# Side-chain replacements in a minibinder against cyanobacterial ClpS

A surface that mixes nonpolar and charged groups poses a double problem: a binder must shield the former from water without stranding the latter. The site considered here, on the ATP-dependent Clp protease adapter protein ClpS from Cyanophyceae, is such a surface, with helices that display methionines and valines beside glutamates, a lysine and a histidine.

Target sequence: MPVETIQQSSTSTIRKPAPRYRVLLHNDDFNSMEYVVETLVKTVSSLTVPQAVSIMMEAHTNGTGLVIICAQEHAEFYSDTLKAHGLTSSIEPDE

Starting binder, 82 residues: SMTKEEQEQNEAQLQYISFLTLSIIAAKDGDIARFNEIQDENAGAGLSVSIENEADLKKAFGELRKALMDYMEFMKQVAKNQ

Modelled complex:
Amino acid sequence: MPVETIQQSSTSTIRKPAPRYRVLLHNDDFNSMEYVVETLVKTVSSLTVPQAVSIMMEAHTNGTGLVIICAQEHAEFYSDTLKAHGLTSSIEPDE
Amino acid sequence: SMTKEEQEQNEAQLQYISFLTLSIIAAKDGDIARFNEIQDENAGAGLSVSIENEADLKKAFGELRKALMDYMEFMKQVAKNQ
């Protein structure tokens, strides 16, 4: 759930959210579908199996699936981790 | 947005692929108890008998991977024809 929808009773100043990045999974023909799903849920703990399946299906059919949108440092970590496990991944600004 | 029928079809497809994927992972891991739990939770889609040994589990693994690959190819063909 986006943090912006849970609003604060605080007195803190309203400011722009930090820039967000899309973590992308790109289709590949080398990894099994179950390995892709398993790796996704282990890397991005907020994903459920059905969500990871949906991402895998999107990558399979359309070439690219959207894994998650998050702060840059987390996006870099997720993408690097997916790549370390043999998957093809990149990040891009969420614009 | 999708029609209600399309949403229900997509949900059923997602549930079936998730079932296959979870079953395949449990089988790959040699986890007979987990595999059987998944079958029981998915009445109508699962195997009709419990797996009792590793040899049967390995055979189930192969069959389930083939089913997943065939289903994904079927879905790809359907999308192409639209």
């Amino acid at each position: 759930m986006p943090v912006e929808t849970i609003q604060q009773s605080s007195t803190s100043t309203i400011r722009k959210p930090a820039p967000r990045y899309r973590v992308l999974l790109h289709n590949d023909d080398f990894n099994s579908m179950e390995y892709v799903v398993e790796t996704l849920v282990k890397t991005v703990s907020s994903l459920t199996v059905p969500q990871a399946v949906s991402i895998m299906m999107e990558a399979h059919t359309n070439g690219t699936g959207l894994v998650i949108i998050c702060a840059q440092e987390h996006a870099e970590f997720y993408s690097d981790t997916l790549k370390a496990h043999g998957l093809t991944s990149s990040i891009e600004p969420d614009e | 947005s999708m029609t209600k029928e399309e949403q229900e079809q997509n949900e059923a497809q997602l549930q079936y692929i998730s079932f296959l994927t979870l079953s395949i992972i449990a089988a790959k891991d040699g986890d007979i108890a987990r595999f059987n739990e998944i079958q029981d939770e998915n009445a109508g889609a699962g195997l009709s008998v419990s797996i009792e040994n590793e040899a049967d589990l390995k055979k189930a693994f192969g069959e389930l991977r083939k089913a997943l690959m065939d289903y994904m190819e079927f879905m790809k063909q359907v999308a192409k024809n639209q």

The binder initially meets the target through its first and third helices. Each candidate is compared with the baseline, the best design up to that point. All structures are predictions, and every effect comes from comparing modelled interfaces rather than from measurement.

## Leu14Glu

Replacing binder Leu14 with glutamate is predicted to be strongly deleterious. The leucine, in helix 1, rests against target Pro50, Val53 and Ser54, whereas the candidate cannot be docked reliably. A carboxylate is probably costly to bury on this largely nonpolar patch.

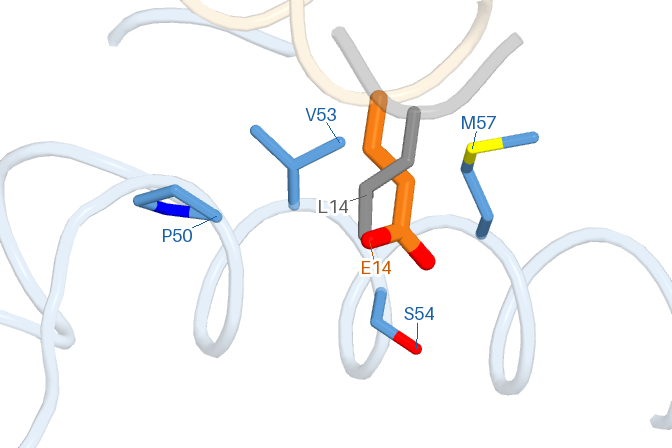
Leu14Glu beside target Pro50, Val53, Ser54 and Met57, with the old side chain gray, the new one orange and target residues blue. Dashes in these pictures mark polar contacts in a single prediction; only those that persist from model to model count as bonds in the text.

## Met69Glu and Met75Leu

Together, Met69Glu and Met75Leu outperform the baseline in silico and are carried forward. In helix 3, position 69 goes from no stable contact to grazing target Met33. Position 75 trades packing against target Met57 for light contact with Met57 and Thr61. These contacts do not explain the gain, and neither replacement can be credited alone.

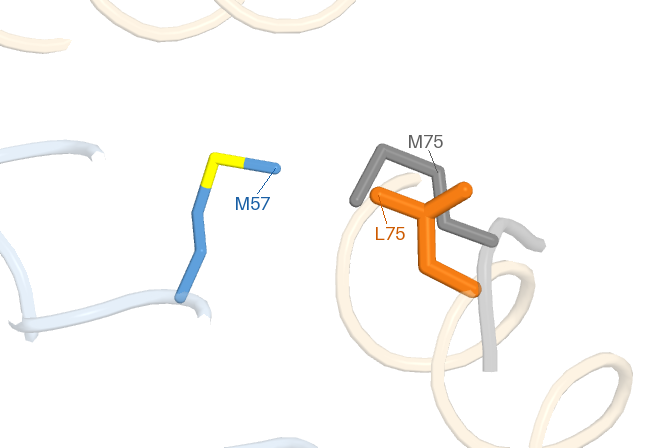
Met75Leu next to target Met57.

## Leu14Trp and Ile25Tyr

With Leu14Trp and Ile25Tyr, the binder is far less likely to bind, by the model. Leu14 lies on the target's Pro50 patch and Ile25 against its Glu34 and Glu38; with aromatics at both positions, no dependable complex emerges. Either ring may be too bulky.

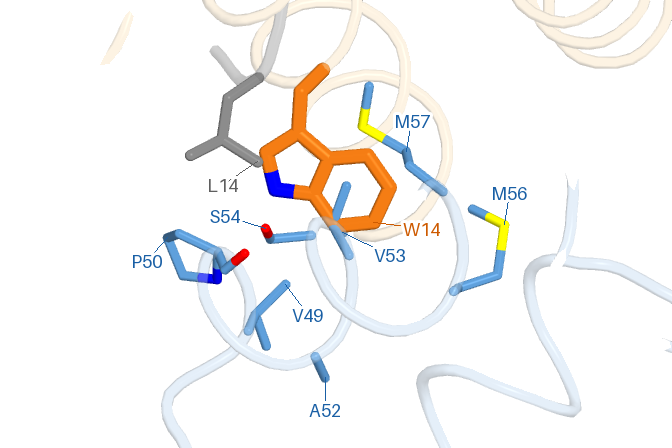
Leu14Trp, laid onto the earlier pose, near target Pro50, Val53, Ser54 and Met57.

## Asp56Glu

Asp56Glu is predicted to be neutral, and the baseline stands. Neither side chain at this helix 3 position holds a target contact, consistent with a charge-preserving replacement away from the interface.

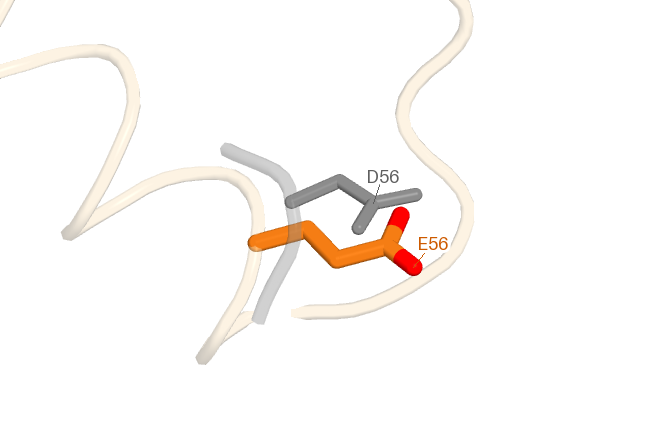
Asp56Glu, with no target residue close enough to draw.

## Ile24Tyr

The Ile24Tyr candidate underperforms severely in silico. Binder Ile24 leans on target Glu34, while the tyrosine leaves the binder's placement uncertain. The space beside helix 1 may not admit a long, rigid ring.

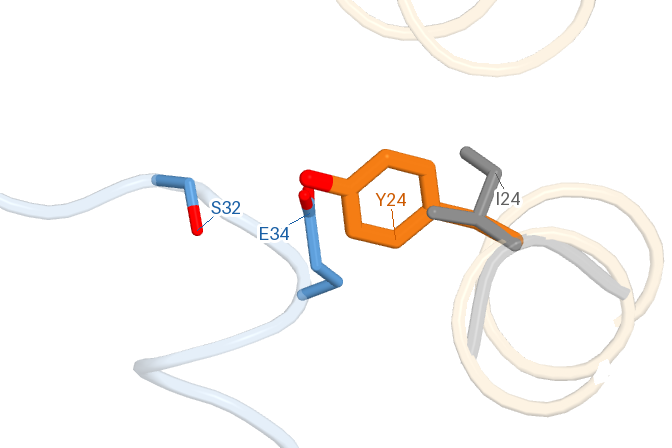
Ile24Tyr, laid onto the earlier pose, beside target Ser32 and Glu34.

## Ser18Thr

Ser18Thr is predicted to be beneficial and enters the baseline. In helix 1, serine only brushes target Pro50 and Val53, but threonine sits firmly against Pro50. Its extra methyl group plausibly fills a small gap while the hydroxyl is preserved.

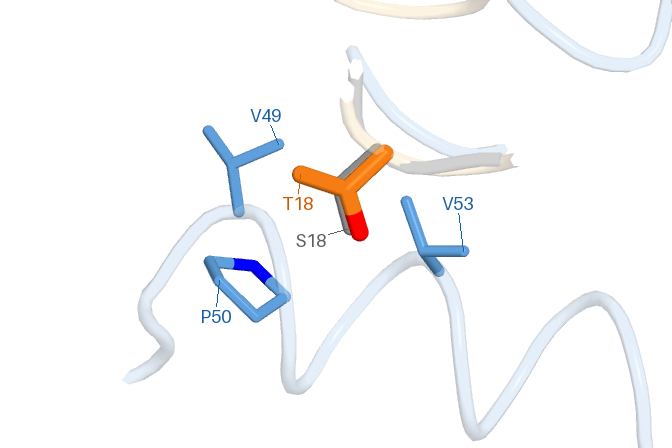
Ser18Thr beside target Val49, Pro50 and Val53.

## Thr18Val

By the model, Thr18Val makes binding much less likely. Threonine's contact with target Pro50 gives way to an unreliable complex, although valine is almost the same shape. Since serine and threonine both support docking, the hydroxyl appears to matter, though no hydrogen bond to the target is evident to explain why.

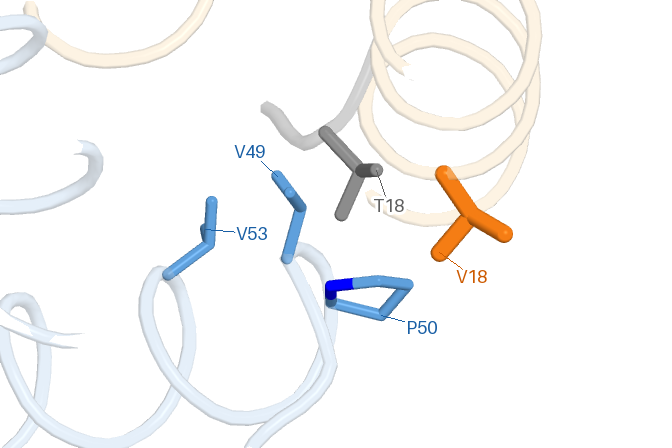
Thr18Val beside target Val49, Pro50 and Val53.

## Lys28Glu and Ala33Asp

The pair Lys28Glu and Ala33Asp is predicted to be highly deleterious. Binder Lys28 forms a salt bridge with target Glu38; glutamate instead brings negative charge close to both Glu34 and Glu38. Binder position 33, in helix 2, has no stable target contact in either form. Repulsion is the likelier cause, although the aspartate could affect the fold.

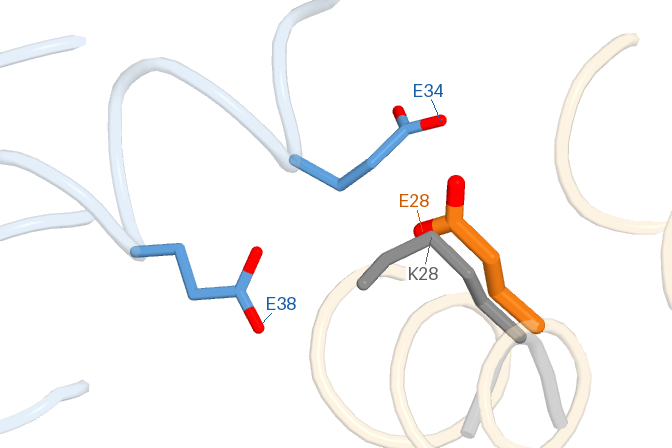
Lys28Glu facing target Glu34 and Glu38.

## Leu68Phe

Leu68Phe underperforms the baseline in silico. In helix 3, leucine contacts target Met33; phenylalanine keeps that contact and reaches Met56, while binder Gln13 gains target Met57. The added contacts bring no advantage, perhaps because a flat ring fits here less well than a branched aliphatic chain.

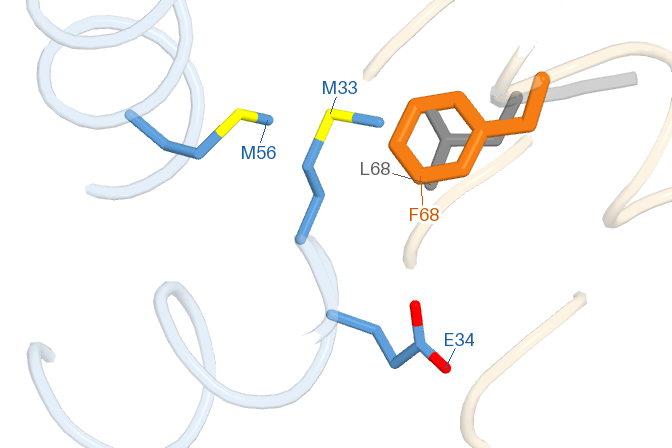
Leu68Phe among target Met33, Glu34 and Met56.

## Thr21Ile and Lys28Tyr

Combining Thr21Ile with Lys28Tyr leaves the binder much less likely to bind, by the model. Thr21 nestles against target Glu34, Val37 and Val53, and Lys28 pairs with Glu38, but the candidate finds no credible orientation. Crowding at position 21, loss of the positive charge, or both could be responsible.

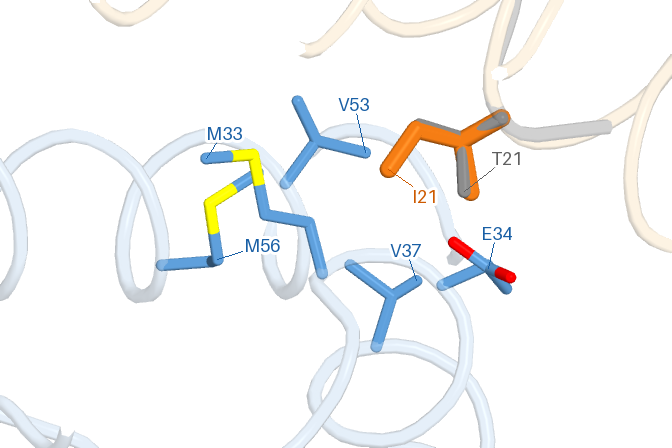
Thr21Ile, laid onto the earlier pose, near target Glu34, Val37 and Val53.

## Leu68Tyr and Lys76Leu

A strongly deleterious effect is predicted for Leu68Tyr with Lys76Leu. Tyrosine retains leucine's contact with target Met33, but Leu76 only skims target His60, against which the lysine lay. Binder Met72 also loses a backbone hydrogen bond to His60. The result fits a poor tolerance for rings at position 68, though the loosened hold on His60 may contribute.

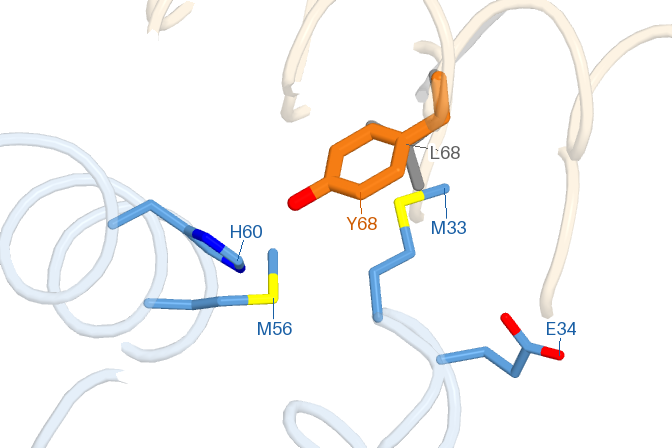
Leu68Tyr near target Met33, Glu34, Met56 and His60.

## Phe61Leu and Glu63Met

The candidate carrying Phe61Leu and Glu63Met outperforms the baseline in silico and succeeds it. Both positions lie in helix 3: before and after, 61 just reaches target Glu34 and 63 has no stable target contact. The binder nevertheless repositions. Thr18 and Thr21 gain target Val49 and Ile25 gains Val41, while Leu14 releases Val53 and Ser54, and Ile17 loosens from Val53. The benefit is probably indirect, perhaps through repacking within the binder, and cannot be assigned to one replacement.

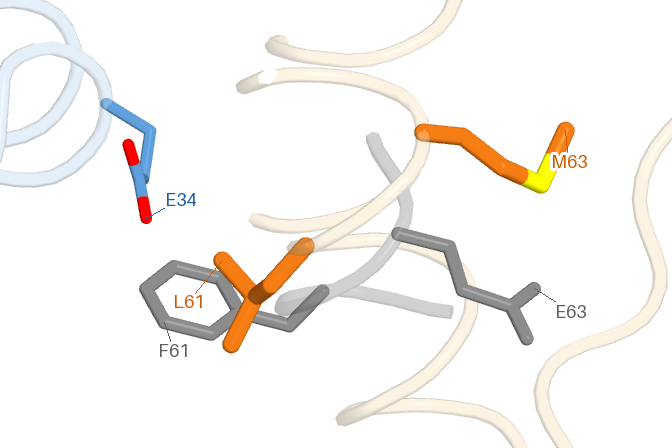
Phe61Leu and Glu63Met with target Glu34, the old binder laid onto the new pose.

## Met72Ile

Met72Ile makes no appreciable difference in silico and is not adopted. Both side chains contact target Met33 and Met57, suggesting that this helix 3 position needs nonpolar bulk more than methionine specifically.

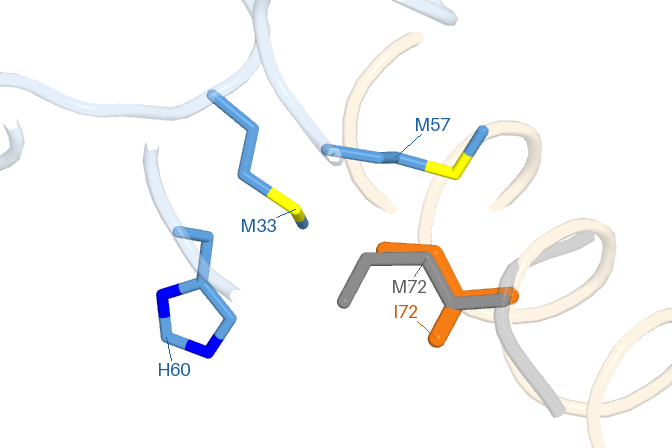
Met72Ile near target Met33, Met57 and His60.

## Ile25Gly and Lys28Asn

Binding becomes far less likely, by the model, with Ile25Gly and Lys28Asn. Glycine forfeits isoleucine's packing against target Glu38, Val41 and Lys42, and may also destabilize helix 1. Asparagine hydrogen-bonds to target Glu34 in place of lysine's salt bridge to Glu38. The binder moves, and Thr18 leaves target Val49. The new neutral bond evidently does not offset the combined losses.

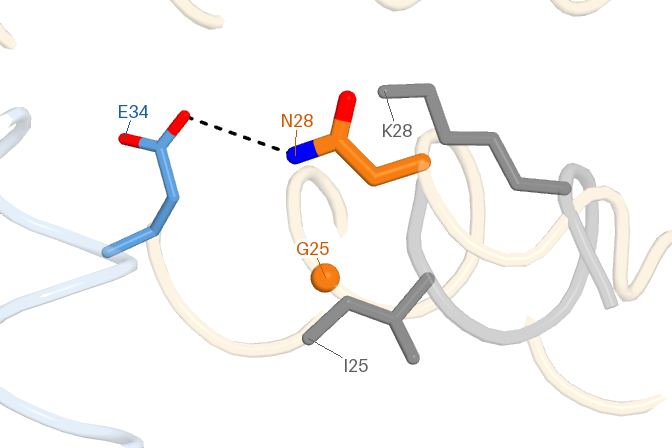
Ile25Gly and Lys28Asn with target Glu34, the old binder laid onto the new pose.

## Arg65Thr

Arg65Thr is predicted to be severely deleterious. From helix 3, arginine lies along target Glu34 and forms a salt bridge with it; the short, uncharged threonine keeps no stable contact. Binder Leu14 and Ile17 return to target Val53, while Thr18 and Thr21 lose Val49, suggesting that the salt bridge helps to hold the binder's orientation.

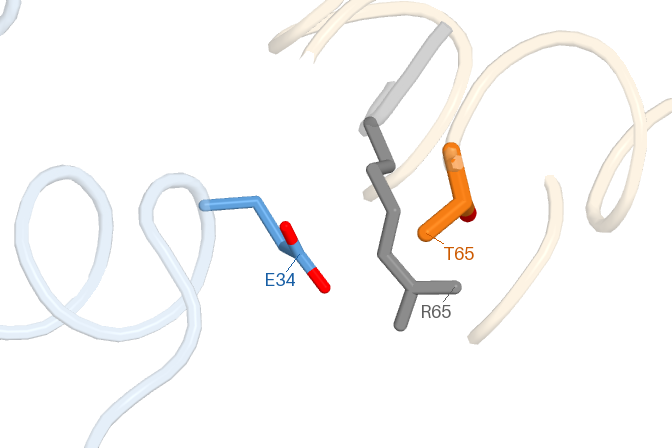
Arg65Thr opposite target Glu34.

## Ile17Leu and Asp29Glu

Ile17Leu with Asp29Glu underperforms by a wide margin in silico. Position 17 goes from grazing target Val49 and Val53 to packing against Val53 and Met57. Asp29 lightly contacts target Lys42, whereas the longer glutamate approaches the like-charged Glu38. As the binder resettles, Thr18 and Thr21 lose target Val49 and Ile25 loses Val41. Repulsion and displacement may both contribute, even in replacements this conservative.

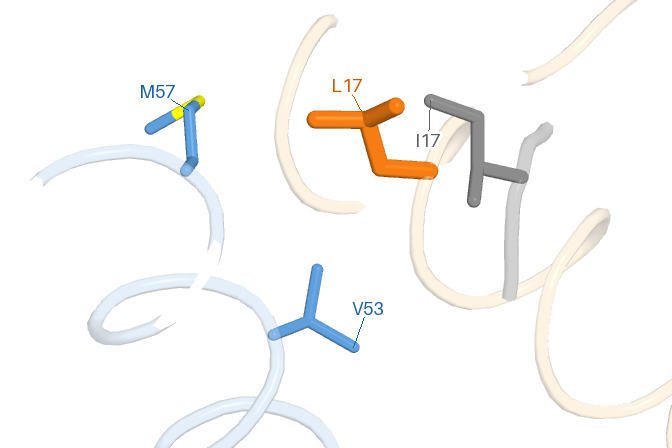
Ile17Leu near target Val53 and Met57, the old binder laid onto the new pose.

## The resulting design and the preferences of the site

The best design carries Ser18Thr, Phe61Leu, Glu63Met, Met69Glu and Met75Leu. It far outperforms the starting binder in silico, and its interface is predicted with confidence.

Final sequence: SMTKEEQEQNEAQLQYITFLTLSIIAAKDGDIARFNEIQDENAGAGLSVSIENEADLKKALGMLRKALEDYMEFLKQVAKNQ

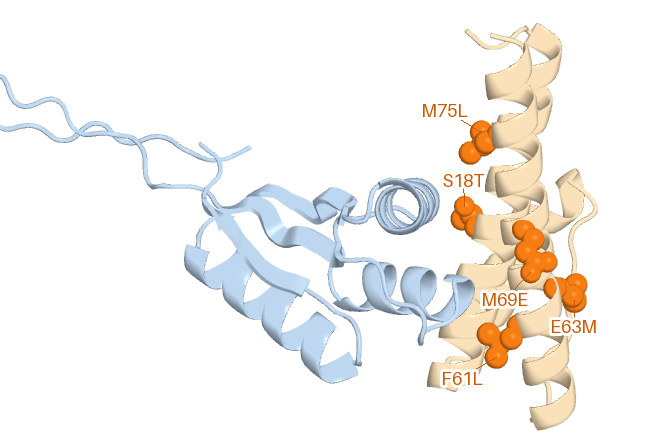
The final complex, with the target pale blue, the binder pale orange and side chains that differ from the start as orange spheres.

The predictions favor moderately sized side chains along helix 1: Leu14 against target Pro50, Thr18, Thr21 and Leu22 around Val49, and Ile25 against Glu38, Val41 and Lys42. Position 18 does best with both a methyl and a hydroxyl. On helix 3, binder Leu68, Tyr71, Met72 and Leu75 cover the nonpolar surface formed by target Met33, Val53 and Met57, with leucine preferred at 68 and isoleucine tolerated at 72. The target's acidic residues call for long, positive partners: Lys28 for Glu38, and Arg65, alongside Leu64, for Glu34.

The predictions disfavor a carboxylate at binder position 14, valine at 18, the aromatic replacements tried at 24 and 68, and loss of Arg65. Paired replacements also caution, less conclusively, against rings at 14 and 25, glycine at 25, removal of Lys28, and negative charge brought near target Glu38.